User: The target is an activator of Hsp90 ATPase-like protein from Mucilaginibacter: METFETTLTGSDGLVDGIVTPVSHASFNEIYKFTSLDDSLHLTIARDYTGKWIRVAGSEPYFSGWVAELAEHIAELKVK

The starting binder is a nanobody: DVQLVESGGGLVQPGGSLRLSCAYSGSTSGIFATDWYRQAPGKERELVAGILFDLDSGADSTNYADSVKGRFTISRDSAKNTVYLQMNSLKPEDTAVYYCNALRVTVRTENNYWGQGTQVTVSS

A model of the two together, with the target as the first chain:
């Protein structure tokens, strides 16, 4: 999977960023969102049951971001 | 800045059991995944078992190679910064050096760390 641009919903509107896959031998589904101004970071991974979890990220964090980013990743894979 | 130390290896008869430990030290915040690998002489290193930590929920998810399912169990004790591999019904083909690997993720970085390995020998 390649890098792509998307958004996360911030308090003042959409935050533009780039999603990059994190490559590791033992983990195939780890993705990092980095906002274009580098102020917002979120890393998510898919666990072995298929659930997406937050691994790391900026503070403050919005609890809906994991599901939002996961949905954007799923939309790209369907295209 | 993160060090992993494996222990618990040794010589055991076929059908026996061993419990391996992988203990973390140093800057351990952000470790969310630990895997066990093994490598027998003349063979490639292979994934044996992995555990992912959901730090928000406290739930873990685990995965195993087909060759060890039902015999090996991976688990953790977060209070001790340690991951275990319980190995039951050991066979000569389980003979290998066993390594743990930890993935640490911070806001800006992702790093793997490896231990030095512990020898497991299954022999009559």
């Amino acid at each position: 999977m390649e890098t792509f641009e998307t958004t996360l919903t911030g308090s003042d509107g959409l935050v533009d960023g780039i999603v990059t896959p994190v490559s590791h031998a033992s983990f195939n589904e780890i993705y990092k969102f980095t906002s274009l101004d580098d102020s917002l970071h979120l890393t998510i991974a898919r666990d072995y049951t298929g659930k997406w979890i937050r691994v790391a990220g900026s503070e403050p964090y919005f609890s809906g971001w994991v599901a939002e980013l996961a949905e954007h990743i799923a939309e790209l894979k369907v295209k | 800045d993160v060090q992993l130390v494996e222990s618990g290896g040794g010589l055991v008869q076929p059908g026996g059991s061993l419990r391996l430990s992988c203990a973390y030290s140093g800057s351990t915040s952000g470790i969310f995944a630990t895997d066990w690998y093994r490598q027998a002489p003349g063979k490639e290193r292979e994934l044996v078992a992995g555990i992912l930590f959901d730090l928000d929920s406290g739930a873990d998810s685990t995965n195993y190679a087909d060759s060890v399912k039902g015999r090996f169990t991976i688990s953790r004790d977060s209070a001790k910064n340690t991951v275990y591999l319980q190995m039951n019904s050991l066979k000569p083909e389980d003979t290998a050096v066993y390594y743990c690997n930890a993935l640490r993720v911070t806001v800006r970085t992702e790093n793997n760390y490896w231990g030095q390995g512990t020898q497991v020998t299954v022999s009559s």

What is the site like?

Advisor: The target offers strands carrying nonpolar Ala45, Ile53 and Val55 and charged Lys32 and Arg54, bordered by loops bearing His24, Phe27 and Asp38. Numbering is sequential along each chain, with no antibody scheme. All structures and outcomes here come from computation, not experiment.

User: For the first round, do F32V in CDR1 and I51F and D54Y in CDR2 improve predicted binding?

Advisor: No, it stays about the same, so the starting design stands. Binder Val32 keeps the target's Val55 but loses Ala45, which the new tyrosine reaches. Salt bridges to the target's Lys51 and Arg54 disappear, perhaps offsetting the tyrosine's added contact.

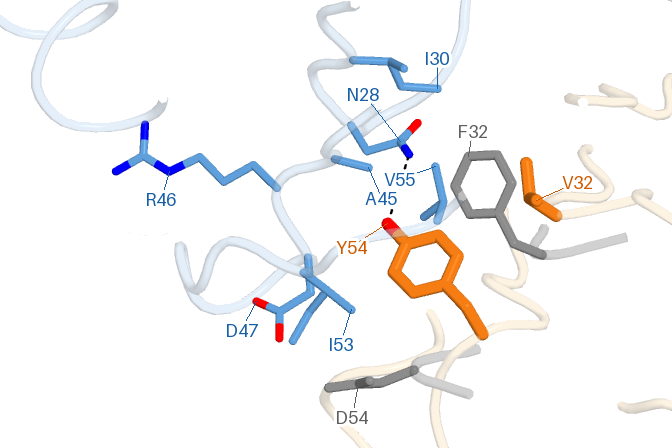
D54Y and F32V near target Ala45, Ile53 and Val55, with old side chains gray, new ones orange and target residues blue. These views use one predicted model apiece and draw its polar contacts as dashes; only those that persist from model to model count as bonds in the text.

User: Would you expect F53S in CDR2, with R104S and N112T in CDR3, to loosen the hold?

Advisor: No, the predicted hold is essentially unchanged, and none is kept. Binder positions 53 and 104 contribute little contact either way. Thr112 loses asparagine's hydrogen bond to the target's His24, but new bonds to its Ser26 and Arg54 may compensate.

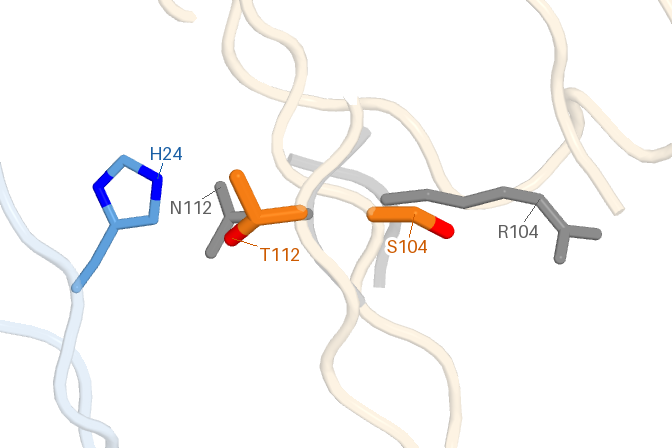
N112T and R104S, with target His24.

User: Would D54N, with V105D and N112D in CDR3, make the binder better?

Advisor: Probably, yes; this becomes the best design so far. Binder Val105 lay against the target's Thr43 and Val55, whereas Asp105 hydrogen-bonds to Thr43 and forms a salt bridge with Lys32. Binder Asn54 gives up the bridge to target Lys51, and Asp112 keeps the bond to target His24. The new charge pair is a plausible cause, but the pose also shifts.

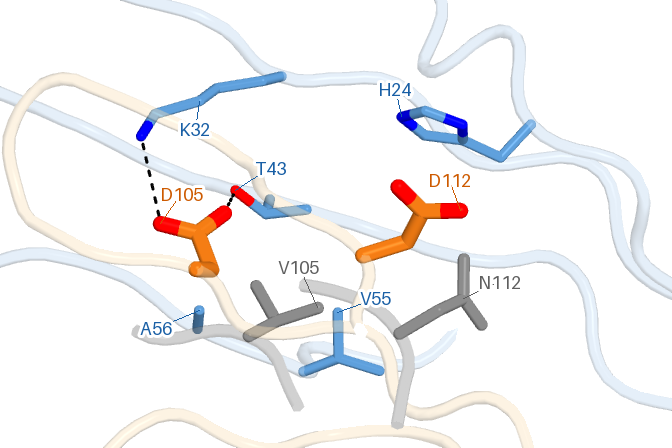
V105D and N112D with target His24, Lys32 and Thr43.

User: Compare N54Y plus V107I, in CDR3, with the best design so far: which is predicted to bind more tightly?

Advisor: The best design so far. Binder Tyr54 adds a hydrogen bond to the target's Asp47, but Ile107 lacks the backbone bonds valine made to target Lys32 and His41. The bulkier side chain may unseat the loop.

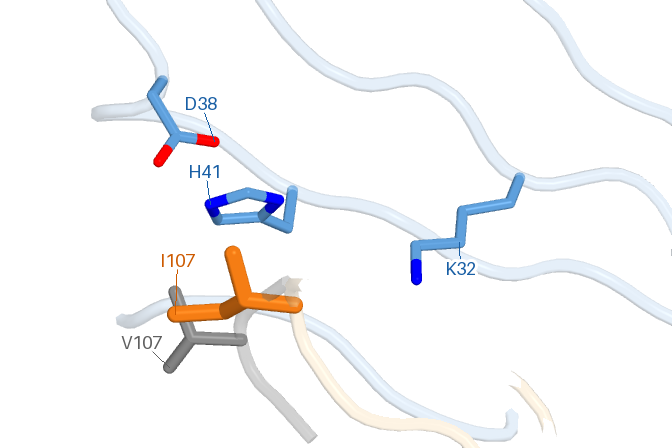
V107I beside target Lys32, Asp38 and His41.

User: Are F53T and E110T, in CDR2 and CDR3, expected to enhance or reduce affinity?

Advisor: They are expected to enhance it, and both carry forward. Binder position 53 only brushes the target before and after, while Thr110 keeps contact with target Val22 but loses glutamate's salt bridge to Lys32. These contacts don't explain the gain.

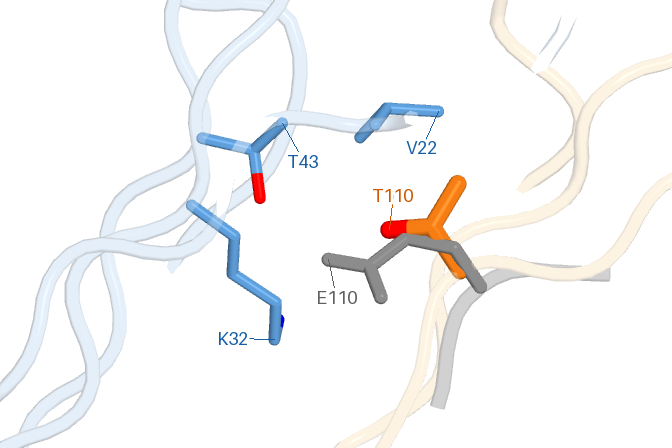
E110T with target Val22, Lys32 and Thr43.

User: Do N54W, with L103D and D112E in CDR3, improve predicted binding?

Advisor: No, it falls, and they are dropped. Binder Trp54 adds contact with target Lys51. Asp103 gains a hydrogen bond to the target's His24, but the binder's Glu112 and Asn101 lack the earlier bonds to it, which may cost more.

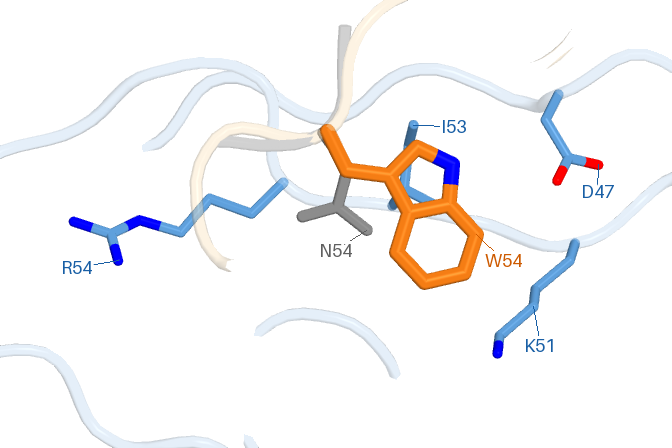
N54W near target Lys51 and Ile53.

User: Would you expect L55W and D56E in CDR2, with N101L in CDR3, to loosen the hold?

Advisor: Yes, the modelled hold loosens, so none stays. Binder Trp55 keeps the backbone bond to target Arg54 but loses Ala56. Glu56, though still acidic, loses the salt bridge to that arginine, and Leu101 cannot replace asparagine's side-chain bond to target His24.

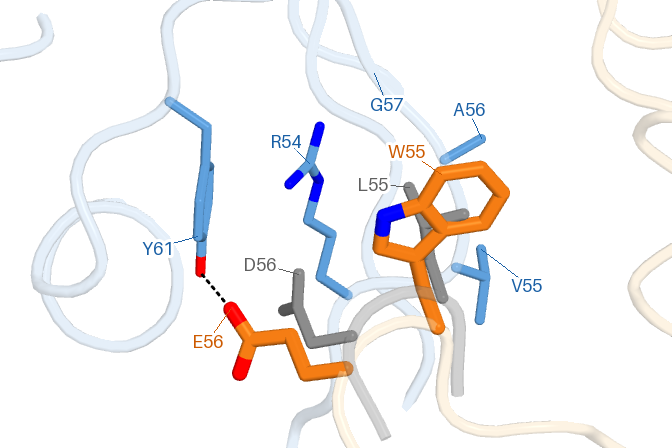
L55W and D56E with target Arg54, Ala56 and Tyr61.

User: Would L52Q and D56L in CDR2, with D105E, make the binder better?

Advisor: Probably not; it looks far worse and is discarded. No reliable pose emerges, so the new contacts are unknown. Binder Leu52 had nestled against the target's Ala45, Ile53 and Val55, while Asp56 and Asp105 paired with target Arg54 and Lys32. Disturbing them together may be too much.

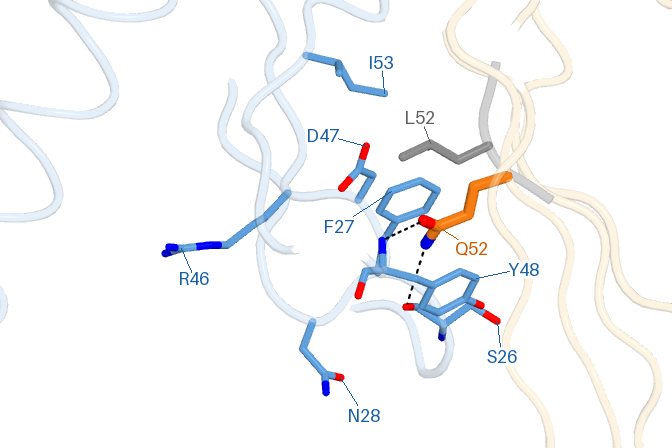
L52Q with target Phe27, Asn28, Asp47 and Ile53.

User: Which is predicted to bind more tightly, the best design so far or a variant with D35Y in CDR1, D56T, and T109H in CDR3?

Advisor: Neither; they look equivalent, so nothing carries forward. Binder Tyr35 reaches further than aspartate, touching target His24 and hydrogen-bonding to Asn28. That may balance Thr56 losing the bonds to target Arg54 and Tyr61. Binder position 109 stays peripheral.

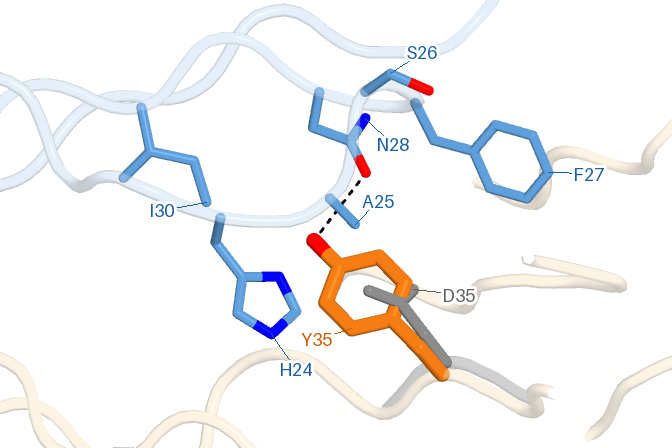
D35Y beside target His24 and Asn28.

User: Are G50F and L52V, both in CDR2, expected to enhance or reduce affinity?

Advisor: They are expected to reduce it, and neither stays. Binder Phe50 gains contact with the target's Phe27 and Asn28, but the shorter Val52 only skims the patch leucine covered, probably leaving it underfilled.

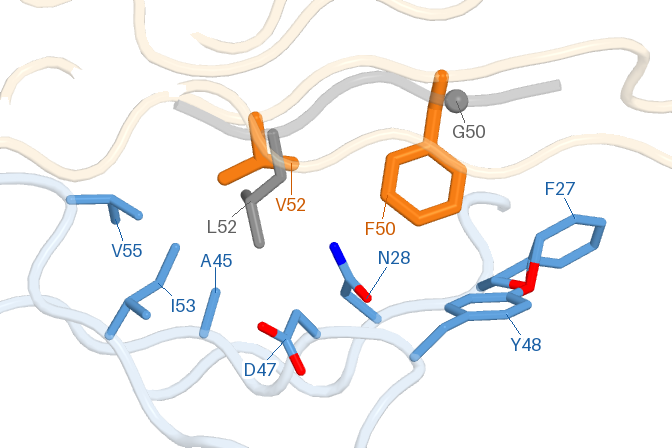
L52V and G50F with target Phe27, Asn28, Ile53 and Val55.

User: Do F32N and D56E improve predicted binding?

Advisor: No, it weakens, so both are dropped. Binder Asn32 hydrogen-bonds to the backbone of target Val55 but loses phenylalanine's nonpolar contact with Ile30. Glu56 again misses the salt bridge to target Arg54, suggesting that its extra length fits poorly.

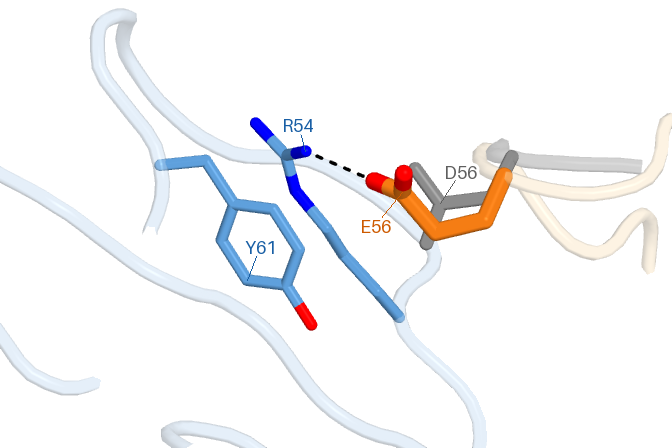
D56E with target Arg54 and Tyr61.

User: Would you expect L52I, N54V and L103S to loosen the hold?

Advisor: Yes, it is predicted to loosen, and they are set aside. Binder Ile52 trades the target's Asn28, Ala45 and Asp47 for Phe27 and Tyr48, so shape may matter as well as greasiness. Val54 still touches target Ile53, and Ser103 adds a hydrogen bond to target His24.

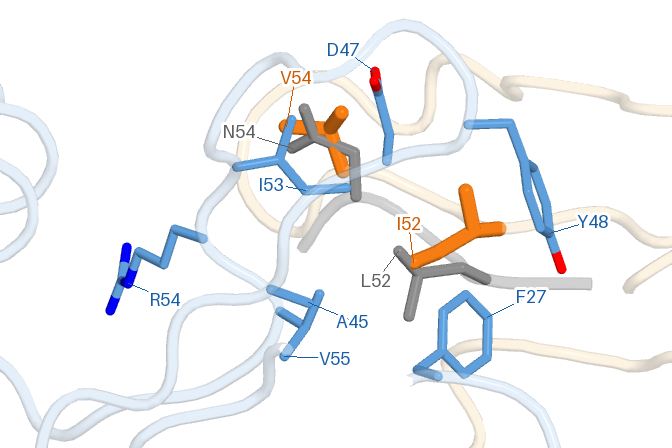
L52I and N54V with target Phe27, Ala45, Tyr48 and Ile53.

User: Would L52Y and T109I make the binder better?

Advisor: Probably not; it looks worse, and neither is kept. Binder Tyr52 touches the target's Phe27 and Ile53 but loses Ala45 and Val55, as though the ring cannot settle where leucine did. Ile109, like threonine, only grazes target Lys32.

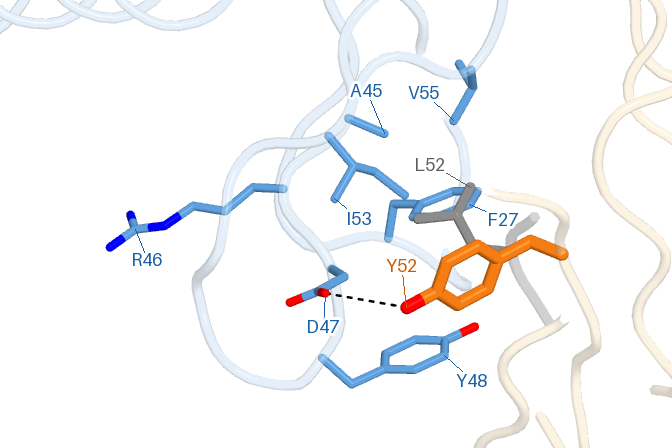
L52Y among target Phe27, Ala45, Ile53 and Val55.

User: Compare T53E, L55V and L103H with the best design so far: which has the tighter predicted binding?

Advisor: The best design so far. The binder's smaller Val55 keeps the backbone bond to target Arg54 but no longer reaches Ala56. Binder Glu53 stays marginal, and His103 touches target His24 as leucine did, though binder Asn101 loses its bond there. Either loss could contribute.

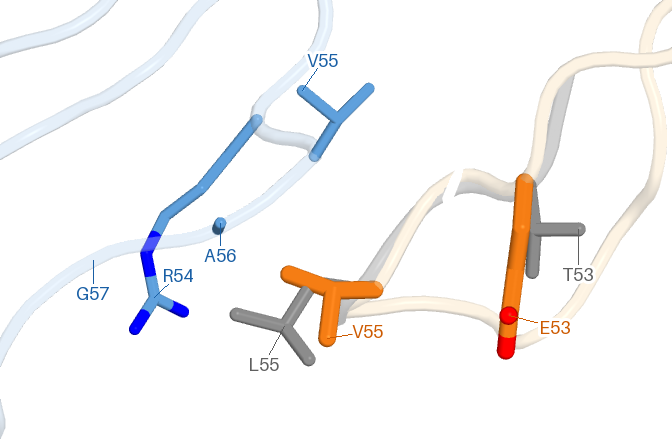
L55V and T53E with target Arg54, Val55 and Ala56.

User: Are L55F, V107Q and T109Y expected to enhance or reduce affinity?

Advisor: They are expected to enhance it, and all are kept. Binder Phe55 preserves leucine's contacts, including target Ala56, which tryptophan and valine missed. Gln107 keeps the backbone bond to target His41, adds one to Lys32 and reaches Ser58, while Tyr109 remains peripheral. Hydrogen bonds to target Tyr61 and His24 vanish elsewhere, and no swap can take sole credit.

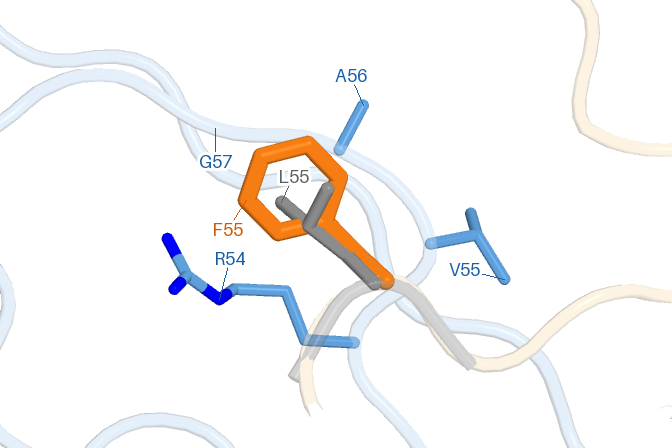
L55F against target Arg54, Val55 and Ala56.

User: Do L52M, N54F and L103Y improve predicted binding?

Advisor: No, it is far worse, so they are dropped. Binder Met52 keeps leucine's partners except target Asp47, Phe54 still touches target Ile53, and Tyr103 gains contacts, including a hydrogen bond to target Ser23. Nothing here explains so large a fall.

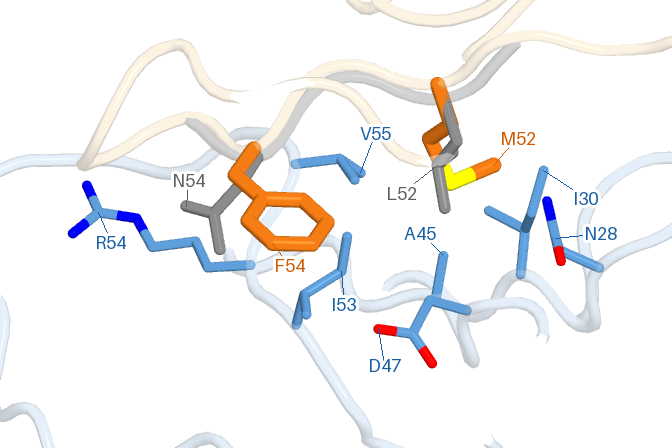
L52M and N54F with target Ala45, Asp47, Ile53 and Val55.

User: Which design is best overall, and what does this target want?

Advisor: The best carries F53T, D54N, L55F, V105D, V107Q, T109Y, E110T and N112D: DVQLVESGGGLVQPGGSLRLSCAYSGSTSGIFATDWYRQAPGKERELVAGILTNFDSGADSTNYADSVKGRFTISRDSAKNTVYLQMNSLKPEDTAVYYCNALRDTQRYTNDYWGQGTQVTVSS

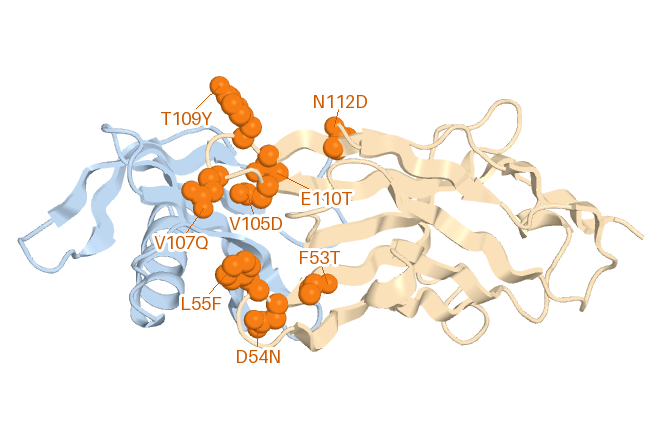
The final complex, target pale blue and binder pale orange, with side chains that differ from the start as orange spheres.

Its predicted binding is far better than the start's, with moderate confidence in the interface. Swaps always came in groups, so preferences at single positions are inferences.

The predictions favor nonpolar cover for the target's strands: binder Leu52 over Ala45, Ile53 and Val55, Phe32 against Ile30 and Val55, and phenylalanine or leucine at binder position 55 reaching Ala56. Around these they favor short acids, with binder Asp105 meeting target Lys32 and Thr43 and Asp56 meeting target Arg54. Binder Gln107 bonds through its backbone to target Lys32 and His41, and Arg108 pairs with target Asp38.

They argue against replacing the binder's Leu52 or Leu103, lengthening Asp56 to glutamate, or putting a bulky ring at position 54, none of which appears in an improved design.